# An antibody Fv against a HigA family antidote protein

The target is a bacterial HigA family addiction module antidote protein, possibly a single domain of it. Nothing here has been made or tested: structures and binding effects alike are predictions.

Target sequence: MLPKHREPSHPGEILQDILEGAEITQQEAADRMGMPFQRVNSIVRRRRGVTADTALLLSALTKTTPEFWLNVQSTWDLWHALRARGGKVPRIRAIA

Starting design: VH: EVQLVESGGGLVKPGGSLKLSCAASGFTISSFTNSWVRQSPEKRLEWVAEVSNRGSEIYYPDTLTGRFTISRDNAKNTLYLEMTSLRSEDTAMYYCASWRKPRHYWGQGTLVTVSA VL: DIVMTQSPSSLAVSVGEKVTMSCRSSQSSGEGLGVPIIIAWFQQKPGQSPKMLIYWNFVRVSGVPDRFTGSGSGTDFTLTISSVQAEDLAVYYCKQEQDPPTFGGGTKLEIK

Folding the sequences together gives this model.
């Protein structure tokens, strides 16, 4: 169920906390994952979402699952899509 | 060095009112999300009020809406919980908590007892 | 509201043993719009206020010993203490972070 009153966490916020706690720079994280610094930085700054490929890399880096990262991303995306529609699910005649 | 100190608890008759205070030191309370959490005599924890770090978003559980009011005085670096129409089930240790990941702080609690 | 059920309600172990305790939510990831459950774990030692150990399911708060590990997803979450120490005597609570946030009933850990 989507939060009614609370904006969900963006994956970048979680990534930032993990990197800070491990005392690993965004540059070092990018190097380990084989991706450009700007891509890591864009995720941390909430300018870029997490794709399936990125979720695999993040899960390997952080010893987590790709499902965790994709679920956090999809929650963020769905919450914002619903708010853009004024909180209303589209009215479409459902198939039987 | 960082401290949250609750005060204002005590013994109150049913139907009464109390205003709890939570004085913060060592950090700026307005840059954190601030909450009140209570712990019953049976040790159950319950979130009772929250004000976001943006200051404009205030949340209560539906069962407490209208009876409890959270507020914050940024100049005094202090969080408040005003409780009205108190009932025996409101008897609990009331903690204030402040958090901005990864930092979280809890006070020591102030005891509220609602009894005839 | 999401109900968080912790088990066992209490357990007693010897120093050095591995401890596993669970937290289960009433809502699966498949209910509603598929929102994942994100939880935190708290430790409350006798006479003290709660202290966060783990947030976002597995992220250890700075200063928390690495013997504490959070795991799980969906509706089932686990806190593991790999080698219990005497100072780990406490009640452990899980808290889900969705709206509204709710706590589990706690697991009391005793040291033999």

HC and LC mark the Fv's heavy and light chains, each numbered sequentially. Residues with neither label belong to the target.

The starting design spans the target's N-terminal loop and a helical face. At the loop, LC D99 hydrogen-bonds to the K4 and H5 backbone, HC Y59 to the H5 backbone, and HC E50 forms a salt bridge with R6. On the helical side, LC W56, F58 and V59 cover I14, I18 and F68, while HC K101 pairs with E13. LC CDR-L1 reaches N71, T75 and L78.

## Step 1: LC L33->Y/F58->M

LC L33 rests on L78, and LC F58 on I18, T64 and F68. Computed binding goes down. The variant has no reliable pose, and the cost could come from either altered hydrophobic contact.

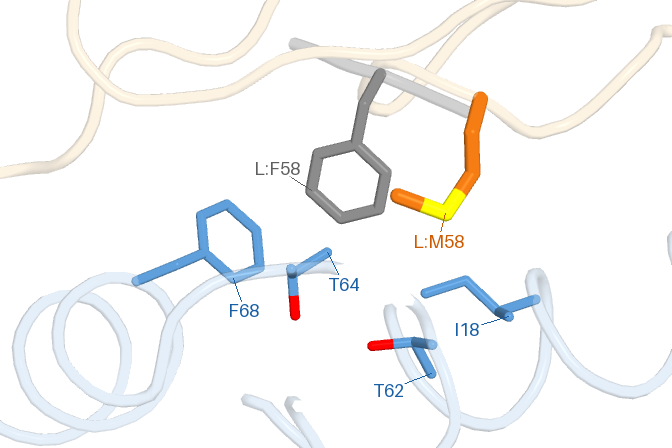
LC F58->M near I18, T64 and F68, with the old side chain gray, the new one orange and target residues blue. In every panel, a dashed line is a polar contact in that particular model; some don't hold up in repeat predictions, and the text doesn't count them.

## Step 2: LC V59->S/D99->T

LC V59 touches I18, while LC D99 lies against P3 and H5 and hydrogen-bonds to the loop backbone. The pair underperforms in silico, with no dependable placement. Serine offers I18 less nonpolar surface and threonine lacks the carboxylate, so either may be responsible.

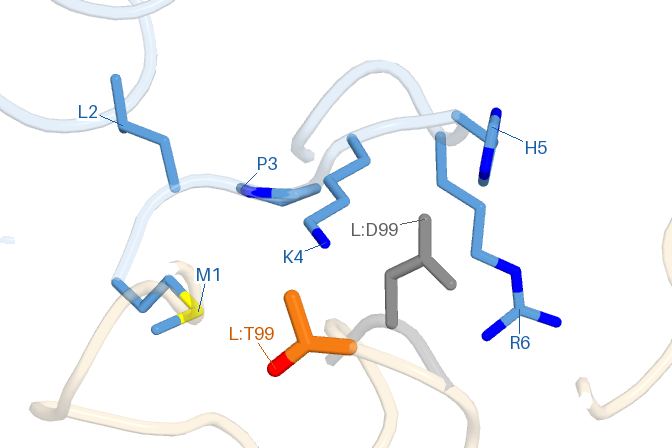
LC D99->T beside K4 and H5, overlaid on the earlier design's pose.

## Step 3: HC W99->D/LC L33->R

HC W99 has no lasting target contact, and LC L33 sits on L78. By the model, this variant is less likely to bind, and its pose is uncertain. A charge beside L78 may be unwelcome, or the tryptophan may support its own loop.

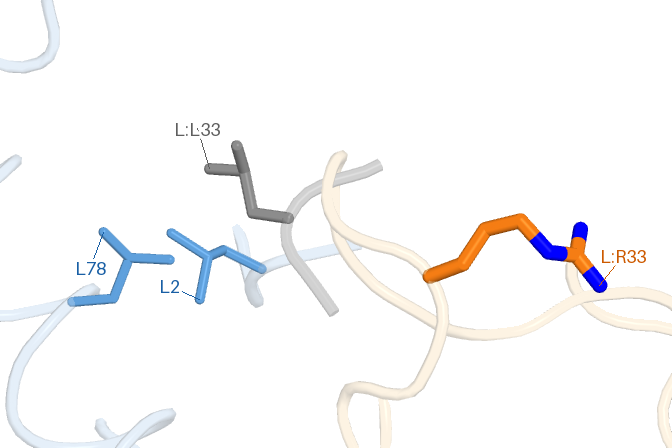
LC L33->R near L2 and L78, overlaid on the earlier design's pose.

## Step 4: LC V35->I

LC V35 lies against T75. Computed binding drops, and no convincing pose emerges. Isoleucine adds just one carbon, which suggests little spare room here.

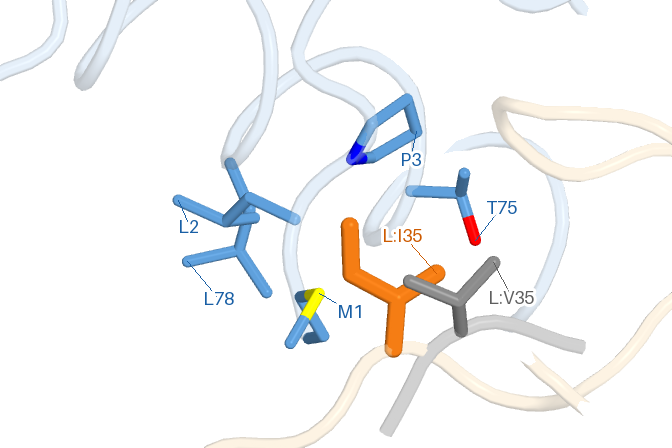
LC V35->I near T75 and L78.

## Step 5: LC F58->Y

LC F58 covers I18, T64 and F68. Computed binding stays about level, so the substitution is not kept. Tyrosine holds T64 and F68 but leaves I18, while new polar contacts form elsewhere with S9, D17 and R6. The shared aromatic ring probably preserves enough packing.

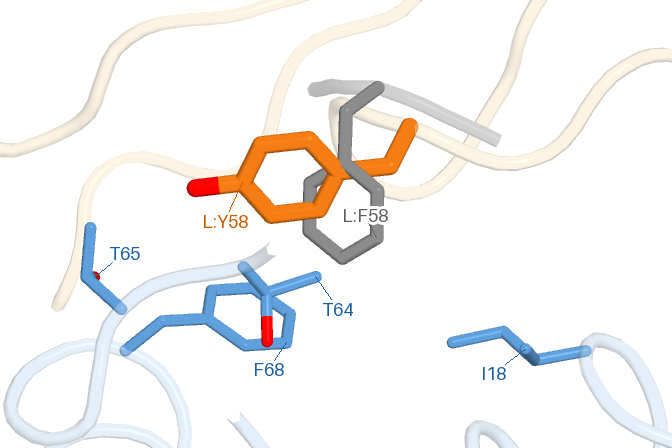
LC F58->Y near I18, T64 and F68.

## Step 6: LC N57->D

LC N57 only grazes F68. The variant underperforms in silico and cannot be placed with confidence. A negative charge may sit poorly beside this nonpolar patch.

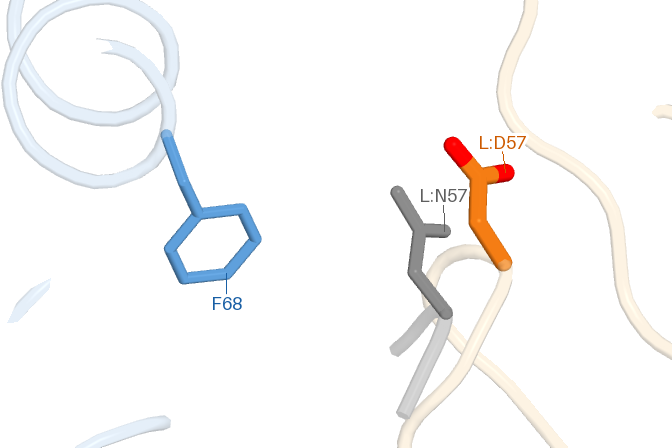
LC N57->D beside F68.

## Step 7: HC R54->D/LC P101->H

HC R54 has no consistent partner on the target, and LC P101 leans on R6. The model rates this pair less likely to bind. Without a trustworthy pose, the charge reversal and the proline replacement cannot be judged separately.

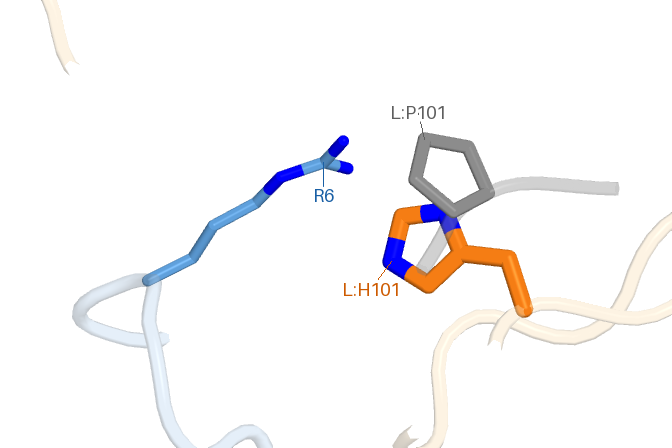
LC P101->H beside R6.

## Step 8: LC Y55->L

LC Y55, a framework residue, lies against D17 and hydrogen-bonds to it. Computed binding hardly moves, and the starting design remains the running best. Leucine scarcely reaches D17, but LC W56 takes up a hydrogen bond to it while leaving E13, which may compensate.

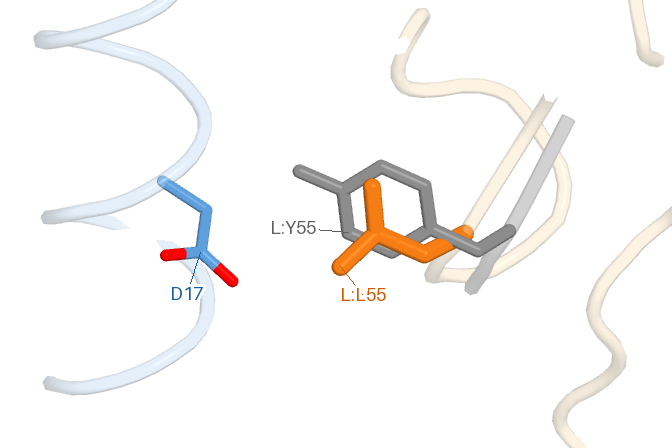
LC Y55->L beside D17.

## Step 9: HC P102->Q

HC P102, in CDR-H3, brushes D17. The variant performs about the same in silico and is set aside. The pose shifts, with glutamine skimming D17, E20 and G21. LC E97 gains a salt bridge to R6 as HC K101 loses its own to E13, plausibly an even trade.

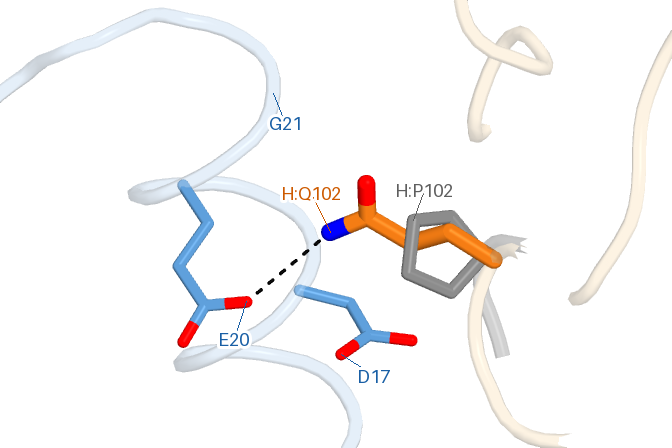
HC P102->Q near D17, E20 and G21.

## Step 10: LC E31->I

LC E31 makes only faint contact with M1. Computed binding goes down, and the pose becomes unreliable. So light a contact does not explain the loss.

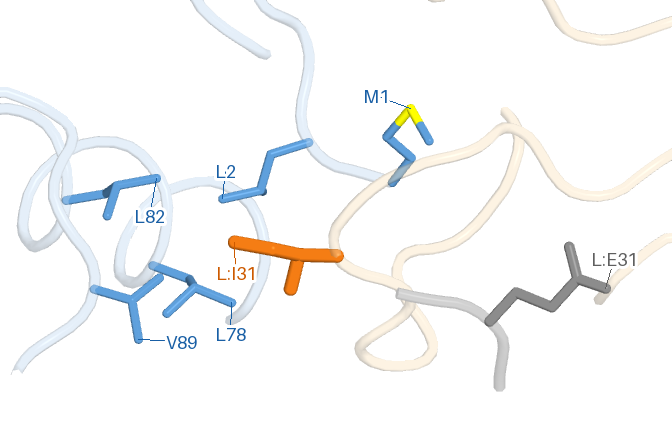
LC E31->I near M1 and L2, overlaid on the earlier design's pose.

## Step 11: LC V59->F

LC V59, in CDR-L2, touches I18 alone. Computed binding goes up, and this variant becomes the running best. Phenylalanine keeps I18 and extends to T62 and T64, apparently filling space that valine cannot reach.

HC P102 now settles against E20, and HC R103 forms a salt bridge with it. The gain comes even though HC R54 approaches the like-charged R46 and three polar links disappear: HC Y59 to H5, HC K101 to E13 and LC Y55 to D17.

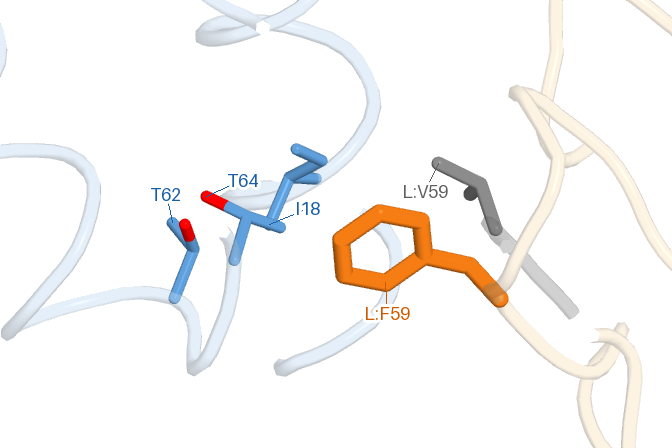
LC V59->F near I18, T62 and T64.

## Step 12: LC P36->L/P101->H

In the running best, LC P36 contacts N71 and V72, and LC P101 just brushes R6. The pair outperforms it in silico, and both substitutions carry forward. Leucine lies on F68 and N71 and histidine against R6, while LC E97 and Q98 lose their backbone hydrogen bonds to R6.

More nonpolar cover on F68 and a closer fit to R6 could each help. The same histidine was in the losing pair of step 7, so its own contribution is unresolved.

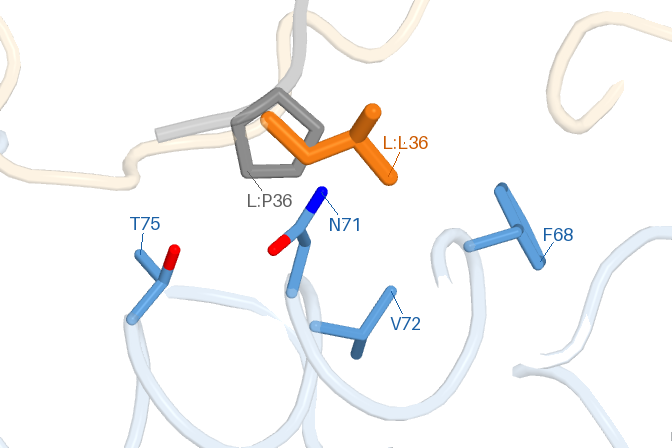
LC P36->L near F68, N71 and V72.

## Step 13: LC P100->L

LC P100, in CDR-L3, makes no sustained contact with the target. By the model, the variant is more likely to bind, and it takes over as the running best. Leucine rests against H5, and LC D99 adds a hydrogen bond to that residue. LC I2 and Q98 engage M1, although HC R54 leaves E7 and LC D99 leaves R6. The added packing, perhaps with a freer backbone, seems to secure the target's N-terminus.

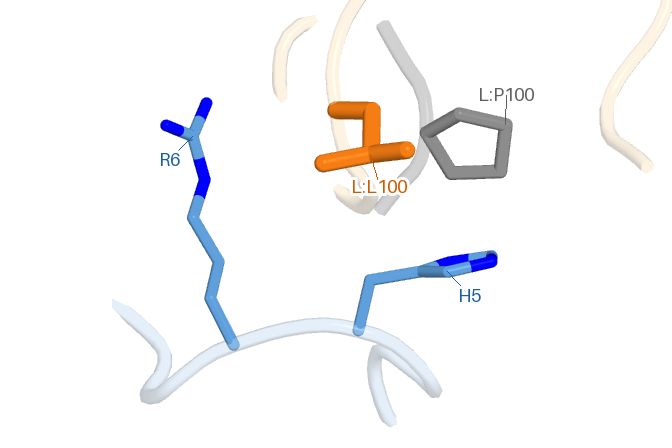
LC P100->L near H5 and R6.

## Step 14: HC R103->W/LC D99->L

HC R103 forms a salt bridge with E20. LC D99 lies along P3, K4 and H5, hydrogen-bonding to the last two. Computed binding falls sharply.

Tryptophan touches E20 but cannot pair with its charge, and leucine only skims M1, L2 and P3. HC D62 also loses H5, LC I2 loses M1 and LC Y55 loses D17, despite new salt bridges from HC R54 to E7 and E13. Two polar anchors go at once, and either loss could dominate.

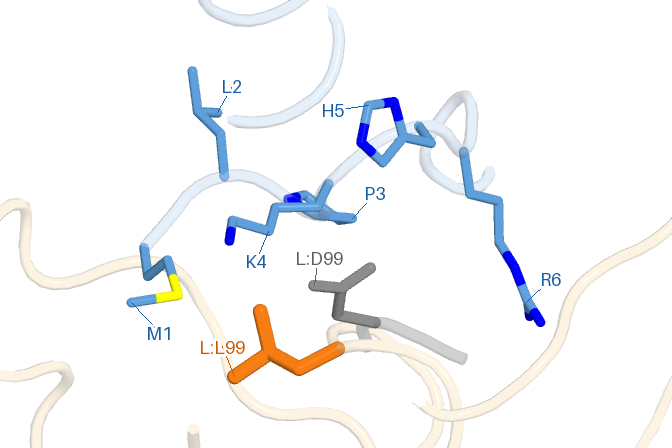
LC D99->L along P3, K4 and H5.

## Step 15: HC P102->L

HC P102 now sits against E20 and G21. The substitution underperforms in silico by a wide margin. Leucine makes only glancing contact with D17 and G21, and both the HC R103 salt bridge to E20 and the LC Y55 contact with D17 vanish.

Proline probably shapes the loop to present the arginine. That would fit the tolerance for glutamine in step 9, before this salt bridge had formed.

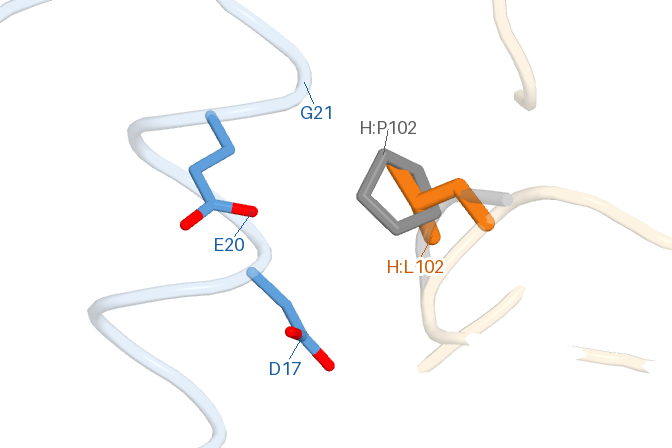
HC P102->L near D17, E20 and G21.

## Step 16: LC N57->F

LC N57 still only brushes F68. The model finds the variant less likely to bind. Phenylalanine does pack against F68, and HC R54 regains E7, so the contacts do not account for the decline. Since aspartate also loses here, asparagine may help shape CDR-L2.

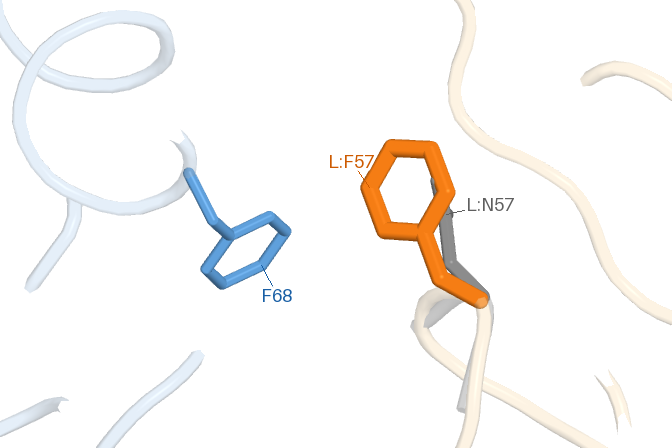
LC N57->F beside F68.

## Step 17: HC T33->W

HC T33, in CDR-H1, has no regular target contact. Computed binding is essentially unchanged, and the running best stands. Tryptophan hardly reaches R6. LC L33 gains contacts with M1 and L78, perhaps offset by LC I2 leaving M1 and LC H101 losing its hydrogen bond to R6.

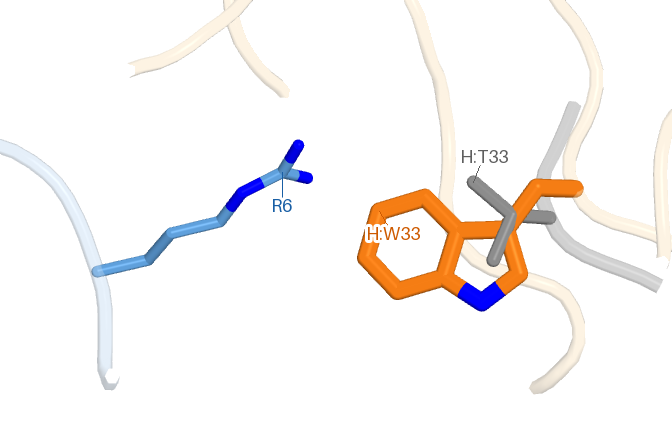
HC T33->W near R6.

## The final design

The best design overall comes from step 13 and carries LC P36->L/V59->F/P100->L/P101->H. It far outperforms the starting design in silico, with a confidently predicted interface.

Final sequences: VH: EVQLVESGGGLVKPGGSLKLSCAASGFTISSFTNSWVRQSPEKRLEWVAEVSNRGSEIYYPDTLTGRFTISRDNAKNTLYLEMTSLRSEDTAMYYCASWRKPRHYWGQGTLVTVSA VL: DIVMTQSPSSLAVSVGEKVTMSCRSSQSSGEGLGVLIIIAWFQQKPGQSPKMLIYWNFFRVSGVPDRFTGSGSGTDFTLTISSVQAEDLAVYYCKQEQDLHTFGGGTKLEIK

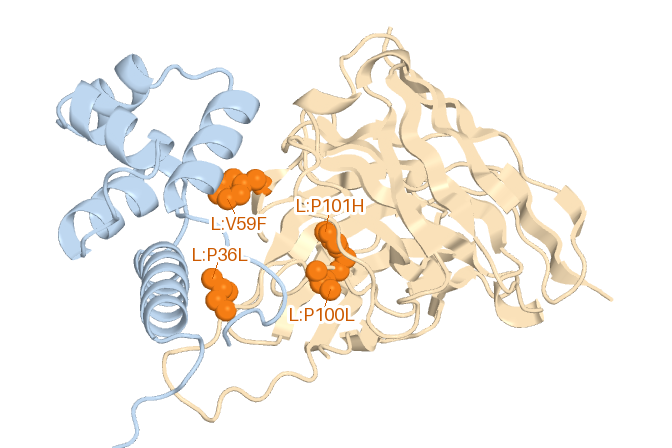
The final complex, with the target pale blue, the binder pale orange and side chains that differ from the start as orange spheres.

## What this target wants

On the helical face, the predictions favor large nonpolar side chains in particular places: phenylalanine at LC 59 over I18, T62 and T64, and phenylalanine or tyrosine at LC 58 on F68. LC W56 spans S9, E13, I14 and D17. Leucine at LC 36 also covers F68, though it is supported only as part of a pair. At the acidic edge, the model prefers proline at HC 102, beside the HC R103 salt bridge to E20.

At the N-terminal loop, the predictions favor hydrogen bonding backed by packing. LC D99 holds the K4 and H5 backbone, LC L100 and HC D62 meet H5, and HC E50 and LC H101 hold R6.

The modelled results argue against replacing HC R103 and LC D99 together with nonpolar residues, and against leucine at HC 102, isoleucine at LC 31 or 35, and aspartate or phenylalanine at LC 57. An extra contact does not by itself raise computed binding.